Side-chain swaps in a minibinder against a STAS/SEC14 protein

The target is a STAS/SEC14 domain-containing protein from Hymenobacter.

Target sequence: MKLLLFDSPLFTLYHNPRHEWLHIEWRGIHTQQSVEEYCGMMLEAVRTTKSRKMLNDASEILDGWANVSQWLGEKFLPQLAMAGIESMALLNAMDWPARLCVQTMMLHVTEPNVRLFEFDEAIAARQWLDAA

Starting minibinder sequence: MSLEEKLEALRKALEEAYNREGDFSQKRFLFPRIFRRFKHLFRPGSPDYEEFKSFFLSQFLRYFEDELQ

Predicted starting complex, target first:
Amino acid sequence: MKLLLFDSPLFTLYHNPRHEWLHIEWRGIHTQQSVEEYCGMMLEAVRTTKSRKMLNDASEILDGWANVSQWLGEKFLPQLAMAGIESMALLNAMDWPARLCVQTMMLHVTEPNVRLFEFDEAIAARQWLDAA
Amino acid sequence: MSLEEKLEALRKALEEAYNREGDFSQKRFLFPRIFRRFKHLFRPGSPDYEEFKSFFLSQFLRYFEDELQ
């Protein structure tokens, strides 16, 4: 069903051709450098798979990336939109400092169409993304 | 197990994780893993699951706030 494109302790990336989306799982502590590196992989995967949708699971992410949270919303997400992403379902973190980072990112989002779900709402997120 | 017994087991697991050697930042990764382990004791969407989720989040926040003070 879904195809593994990259896997590590902190970041996993799948292509789901049946649902026509990329599926990302973030885990653990990140830095500006690690976020930028993994975001580069996401962008490349959009270009190679031509996916228009992302299921972005940040439920197990921890902090360490507060200083790029505004950049993610203002700059990175528009790059994904330019590459062809139309919709992203984002699962919120459990970790309180990481939730603040997600909140900061969301305040700056303009595109693509990003909808935030709670960390345990994966079913609702998938349903929304399918219909989007 | 009753809801009270499940929540007490959860409380103990979170306390044990918090009391491990090392900084809270180094131990904080255990909390999402504990949530995943315990969520299988509940039916998704049930009132008991919602109470479990609320309890977990309140305990996780409490430990974070304790570290800031």
């Amino acid at each position: 069903m879904k195809l593994l494109l990259f896997d590590s302790p902190l970041f996993t990336l799948y292509h789901n051709p049946r649902h026509e989306w990329l599926h990302i799982e973030w885990r653990g502590i990140h830095t500006q450098q690690s976020v930028e590196e993994y975001c580069g992989m996401m962008l490349e995967a959009v270009r190679t798979t031509k996916s228009r949708k992302m299921l972005n699971d940040a439920s197990e992410i921890l902090d360490g990336w507060a200083n790029v949270s505004q950049w993610l919303g203002e700059k990175f997400l528009p790059q994904l939109a330019m590459a062809g992403i139309e919709s992203m379902a984002l699962l919120n973190a459990m970790d309180w400092p990481a939730r603040l980072c997600v909140q900061t990112m969301m305040l700056h989002v303009t595109e693509p169409n990003v909808r935030l779900f709670e960390f345990d709402e994966a079913i609702a997120a998938r349903q929304w993304l399918d219909a989007a | 197990m009753s809801l009270e017994e499940k929540l007490e087991a959860l409380r103990k697991a979170l306390e044990e994780a918090y009391n491990r050697e090392g900084d809270f930042s180094q131990k904080r990764f255990l909390f999402p893993r504990i949530f995943r382990r315990f969520k299988h004791l509940f039916r998704p969407g049930s009132p008991d699951y919602e109470e479990f989720k609320s309890f977990f989040l309140s305990q996780f926040l409490r430990y974070f706030e304790d570290e800031l003070q």

Every structure and outcome here is a computer prediction, with nothing measured in a lab.

If the swap L57E is made in the starting binder, would you expect stronger or weaker binding?

Result: Far weaker, by prediction. L57, on the binder's third helix, rests against the target's F119, whereas the mutant has no reliable placement on the target. A charged carboxylate is probably a poor partner for that aromatic ring. The starting sequence remains the working design, on which each mutant is built until one improves on it.

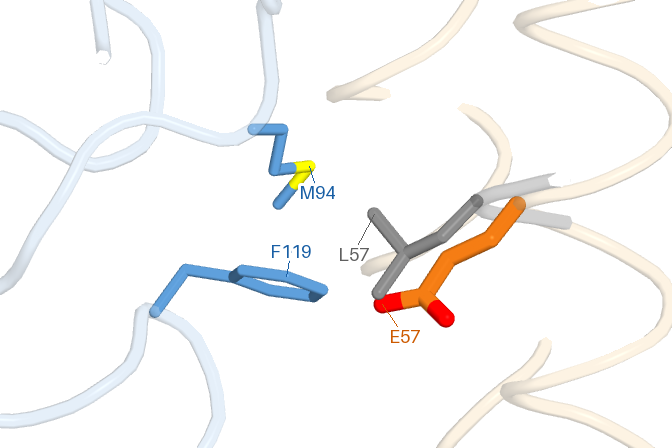
L57E beside the target's M94 and F119, with the old side chain gray, the new one orange and target residues blue. Throughout, dashed lines are the polar contacts of just the one model drawn; the discussion ignores those that don't recur across predictions.

How would you rate F56H, L57M and L61M as a combined change to the binder?

Result: Very harmful, most likely. The original residues, all on the third helix, touch the target's M94, F119 and W96 respectively. With the swaps, no convincing complex forms. A more polar ring and two flexible methionines may fit this hydrophobic surface poorly, but their effects cannot be separated.

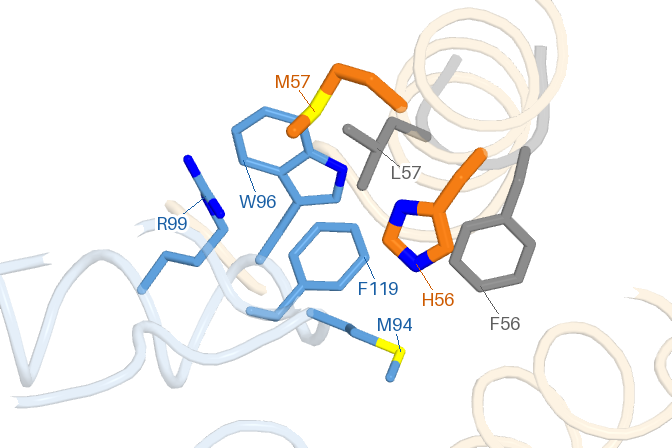
F56H and L57M laid onto the earlier pose, near the target's M94, W96, R99 and F119.

Would replacing the working design with the F60R mutant improve the binder?

Result: No, a predicted setback. The binder's F60 lies against the target's M94 and D95. Arginine instead forms a salt bridge with D95 and leans on W96, and the binder's F64 gains the target's L100. However, binder P32 loses target E60, and binder F56 loses target M94. The new charge pair apparently does not repay what is disturbed around it.

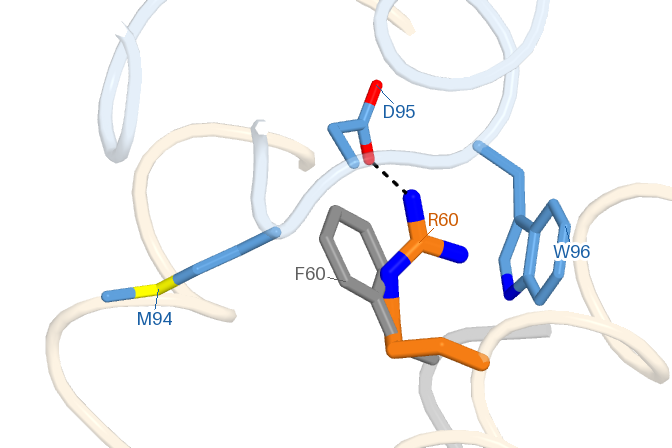
F60R with the target's M94, D95 and W96.

Does the combination of P32E, K53R and F60I help or hurt?

Result: It hurts badly in the prediction. In the working design, P32 on the second helix meets the target's E60 and M94, K53 lies along the target's F119 and pairs with D120, and F60 covers the target's M94 and D95. The mutant cannot be placed with confidence. Repulsion between the new glutamate and the target's E60 is one possible cause among several.

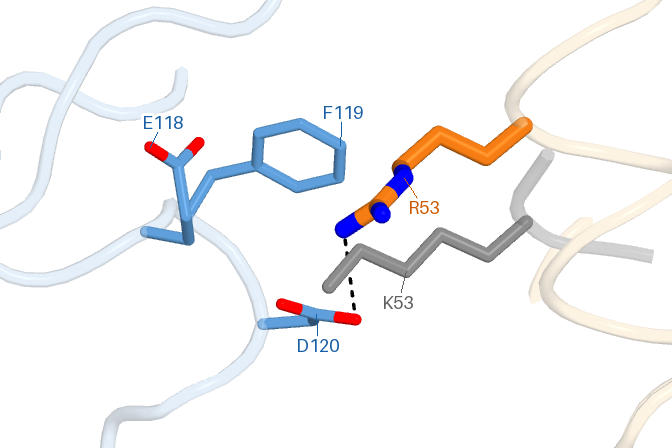
K53R with the target's E118, F119 and D120.

With F56L alone, would you call the binder stronger or weaker?

Result: Weaker, as modelled. The binder's F56 sits against the target's M94, while leucine only grazes M94 and F119. The binder shifts, losing the hydrogen bond from its Y49 to target D120, along with packing from P32 to target E60 and from K53 to target F119. The phenyl ring may help set how the whole binder sits.

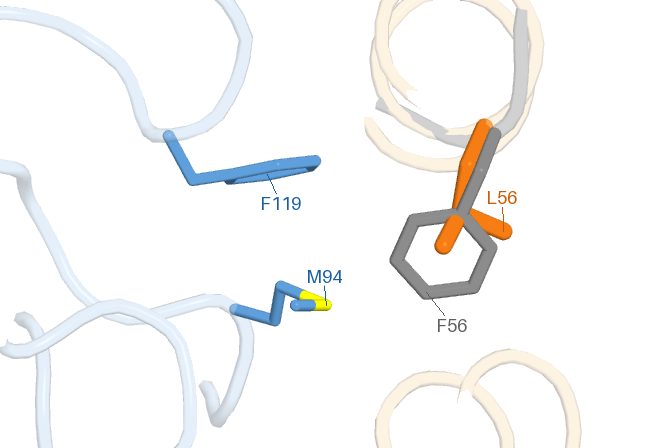
F56L near the target's M94 and F119, with the old binder laid onto the new pose.

What rating would you give R28G, F60Y and L61A together?

Result: Harmful, most likely. Glycine gives up the salt bridges from binder R28 to the target's D63 and D95. Tyrosine keeps phenylalanine's contacts and adds target W96 and a hydrogen bond to D95, while alanine still touches W96. As with F60R, binder P32 loses target E60 and binder F56 loses target M94. The losses seem to outweigh the gains, though no single swap can be blamed.

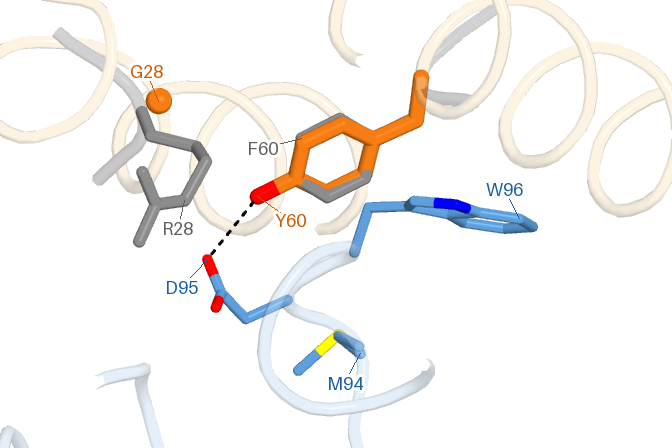
F60Y and R28G near the target's M94, D95 and W96, with the old binder laid onto the new pose.

Would a mutant carrying F29Y, F56L and F64L improve on the working design?

Result: No, a large predicted setback. Beforehand, binder F29 brushes target L62, F56 meets target M94, and F64 covers target W96 and P97. Afterward there is no dependable binding arrangement. F56L is already unfavorable alone, and the other swaps, which add a hydroxyl and remove another ring, probably deepen the damage.

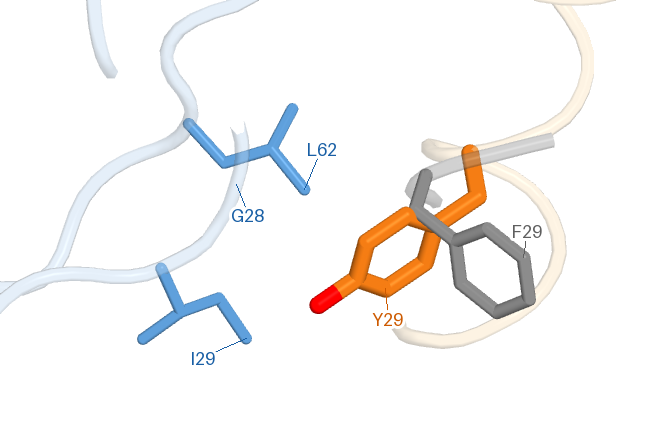
F29Y with the target's G28, I29 and L62.

Does F60G help or hurt?

Result: It helps, by prediction. The binder loses its ring against the target's M94 and D95, and glycine scarcely reaches W96. Yet binder L57 gains target R99, and binder F64 gains target L100. Removing the side chain plausibly lets the third helix settle against this target helix, which would fit the poorer showing of mutants with arginine, isoleucine or tyrosine here. F60G is carried forward into the working design.

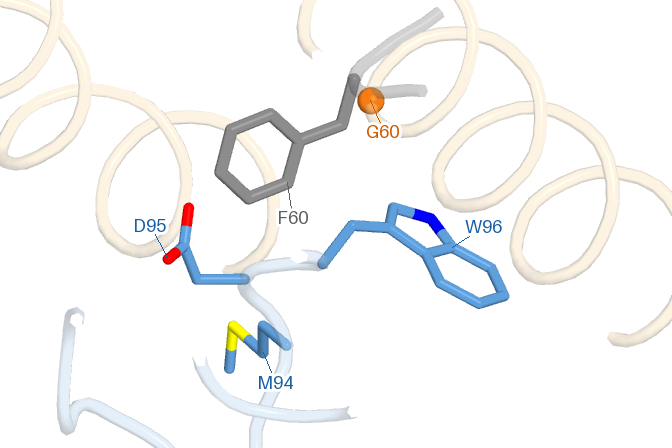
F60G with the target's M94, D95 and W96.

If R28K, F29Y and F64K are added, would you expect a stronger or weaker binder?

Result: Much weaker, as computed. In the new working design, R28 pairs with the target's D63 and D95, F29 nestles against the target's G28, I29 and L62, and F64 covers the target's W96, P97 and L100. The mutant finds no trustworthy fit. A lysine charge on that last, hydrophobic patch is a reasonable suspect, but it is not tested alone.

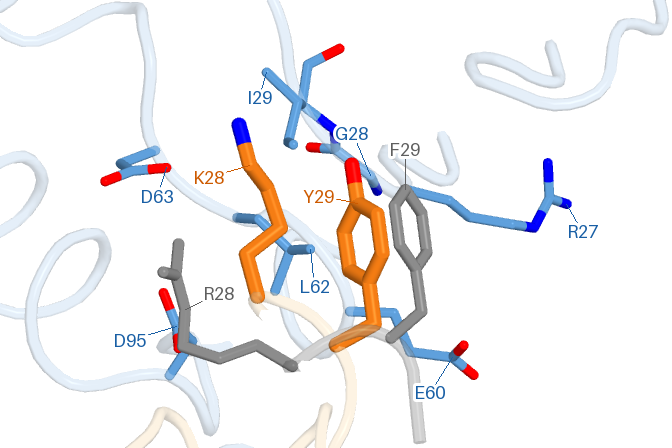
R28K and F29Y laid onto the earlier pose, near the target's G28, I29, L62, D63 and D95.

How would you judge the effect of F35M, K53Y and F64M?

Result: Very harmful, most likely. Binder F35 touches target M94 and F119, binder K53 runs along target E118 and F119 to a salt bridge with D120, and binder F64 holds the patch around target W96. The swaps remove two contacting rings and a charge pair at once, any of which could explain why the complex becomes uncertain.

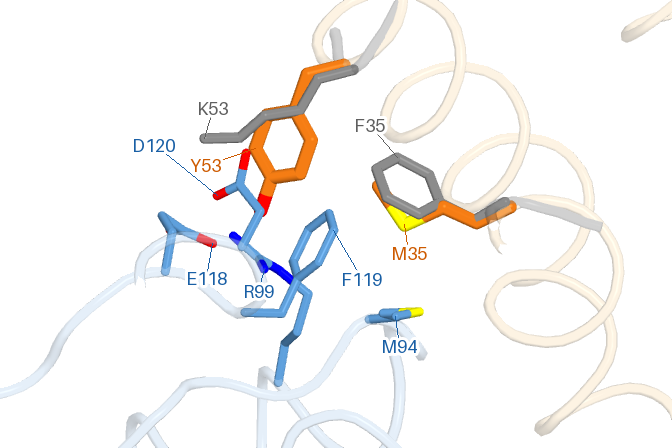
K53Y and F35M laid onto the earlier pose, near the target's M94, E118, F119 and D120.

Would trading the working design for the F35E, L61K and F64L mutant be a step forward?

Result: No, a major setback in the prediction, with no clear docking position. The original side chains all meet hydrophobic target groups: F35 at M94 and F119, L61 at W96, and F64 at W96, P97 and L100. Glutamate in place of a ring between nonpolar partners looks costly, although the blame cannot be divided here.

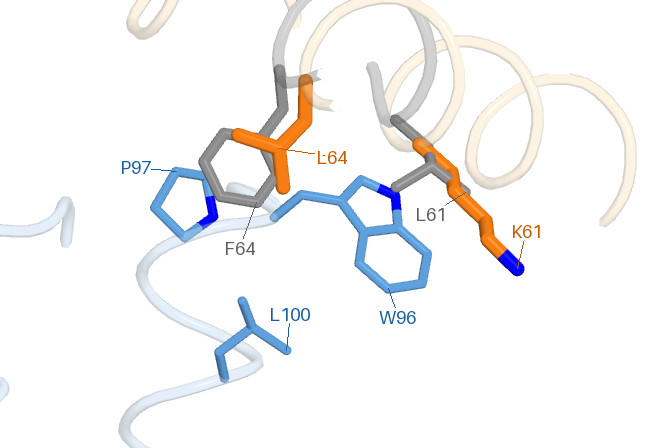
F64L and L61K with the target's W96, P97 and L100.

Do F29W, L57F and L61M together help or hurt?

Result: They hurt greatly, as modelled. Binder F29 fits against target G28, I29 and L62, and binder L61 against target W96. Binder L57 touches target R99 and F119 and makes a backbone hydrogen bond to W96. No credible complex remains, perhaps because the larger rings crowd places that are already filled.

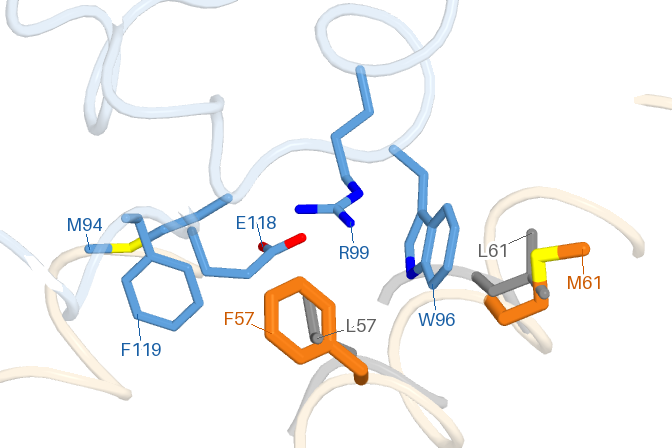
L57F and L61M with the target's M94, W96, R99 and F119.

Would P32R make the binder stronger or weaker?

Result: Far weaker, by prediction. Proline sits against the target's E60 and M94; arginine keeps M94 and forms a salt bridge with D95. The binder moves, bringing its R28 onto target P97 and its L68 onto target P97 and L100. Meanwhile its F29 leaves target G28 and L62, and its L57 loses the backbone hydrogen bond to target W96. The long side chain seems to gain its charge pair by unseating a better fit.

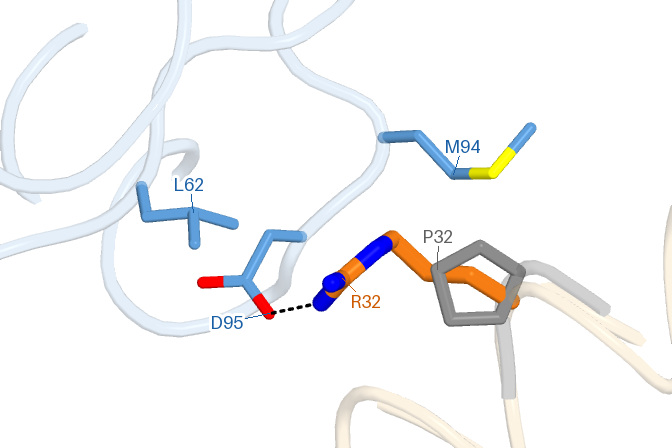
P32R near the target's L62, M94 and D95, with the old binder laid onto the new pose.

How would you rate F56W as a modification?

Result: Very harmful, most likely. In the working design F56 only skims the target's M94 and F119, yet tryptophan leaves the binder without a reliable placement. Such light contacts do not explain so large a loss. Since the smaller leucine also fares worse, this position may need phenylalanine's particular shape.

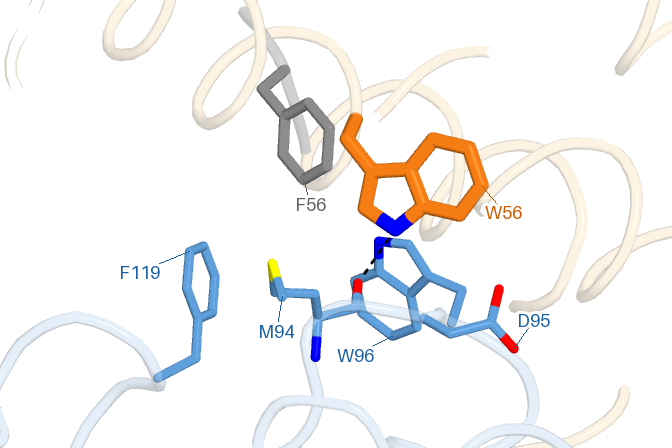
F56W with the target's M94, D95, W96 and F119.

Would adopting L57W improve the working design?

Result: No, a severe predicted setback. Leucine fits against the target's R99 and F119, with a backbone hydrogen bond to W96, while the mutant yields no convincing complex. Tryptophan is probably too bulky. Taken with L57E, this suggests a site that needs both nonpolar character and moderate size.

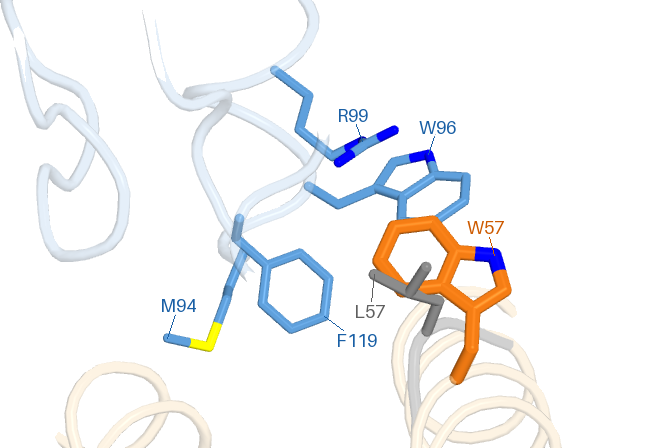
L57W with the target's M94, W96, R99 and F119.

Does F35L help or hurt?

Result: It hurts sharply, as computed. F35, on the binder's second helix, presses against the target's M94 and F119, and with leucine the binding arrangement becomes uncertain. Hydrophobicity alone seems insufficient: a flat ring has more reach and pairs well with both methionine sulfur and another aromatic ring.

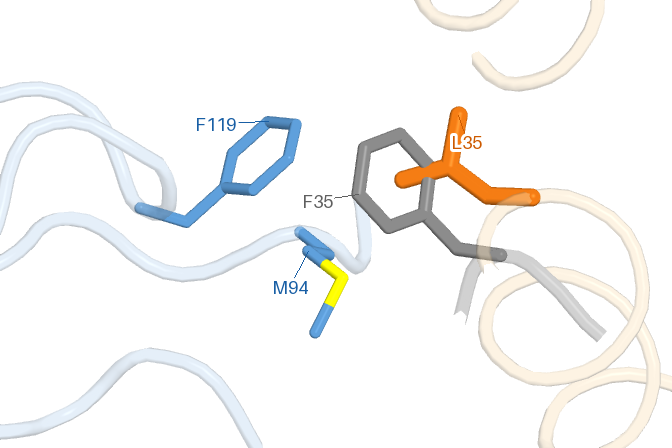
F35L with the target's M94 and F119.

If F64R is made, would you call the binder stronger or weaker?

Result: Much weaker, in the prediction. The binder's F64 spreads across the target's W96, P97 and L100, and the arginine mutant cannot be positioned with any assurance. A charged group probably cannot stand in for the ring on this nonpolar patch, consistent with the losses in every combination that replaces F64.

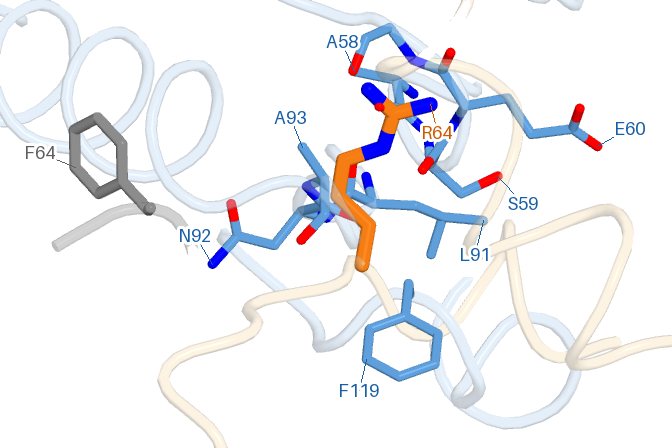
F64R laid onto the earlier pose, with target residues including E60, I61, A93 and F119.

How would you rate R28S, R33Q and L61K as a set?

Result: Beneficial, most likely. Serine trades arginine's salt bridges to target D63 and D95 for a hydrogen bond to D95 and contact with P97. Binder position 33 has no lasting target contact before or after. Lysine, like leucine, lies against target W96, plausibly through its hydrocarbon stem.

Elsewhere, binder P32 gains target D95, binder L57 trades its backbone hydrogen bond to target W96 for packing, and binder E65 hydrogen bonds to W96. Binder F29 loses target G28, and binder F64 loses target L100. The fit around D95 and W96 may improve overall, but no one swap can take the credit. All three join the working design.

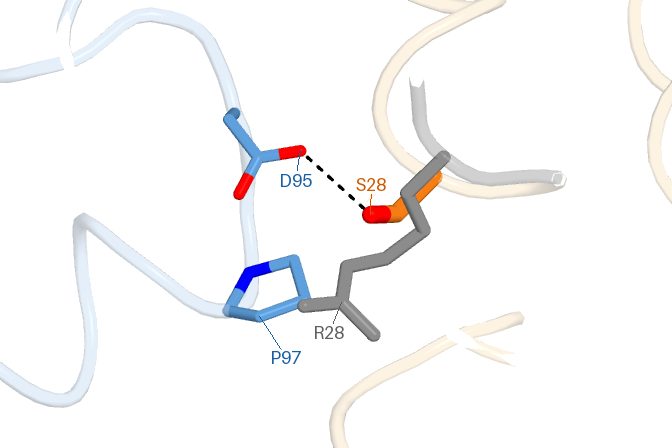
R28S near the target's D95 and P97, with the old binder laid onto the new pose.

The best design overall carries R28S, R33Q, F60G and L61K. It is predicted to be far better than the start, with a confidently modelled interface.

Final sequence: MSLEEKLEALRKALEEAYNREGDFSQKSFLFPQIFRRFKHLFRPGSPDYEEFKSFFLSQGKRYFEDELQ

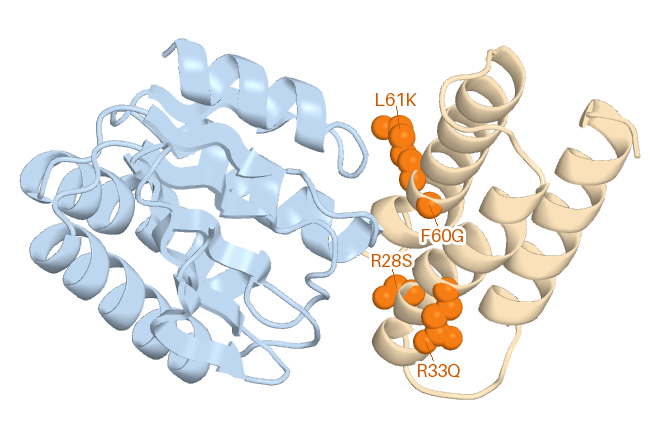
The whole final complex, with the target pale blue, the binder pale orange and side chains that differ from the start as orange spheres.

Against this target, the predictions favor closely sized hydrophobic side chains on two patches. At the target's M94 and F119, they favor phenylalanine at binder positions 35 and 56 and leucine at 57, which also reaches target W96 and R99. At the target's W96 and P97, they favor phenylalanine at 64. They also prefer compact residues near target M94 and D95, with proline at binder position 32 and glycine at 60.

Around that core, the favored design sets F29 against target L62, pairs R36 with target E60, and meets target D120 with Y49 and K53. Its S28 hydrogen bonds to target D95, and its K61 and E65 engage target W96, though none of these outer positions is tested alone. The predictions argue against charges at binder positions 32, 57, 60 and 64, tryptophan at 56 or 57, leucine at 35 or 56, and new salt bridges that come at the cost of the surrounding fit.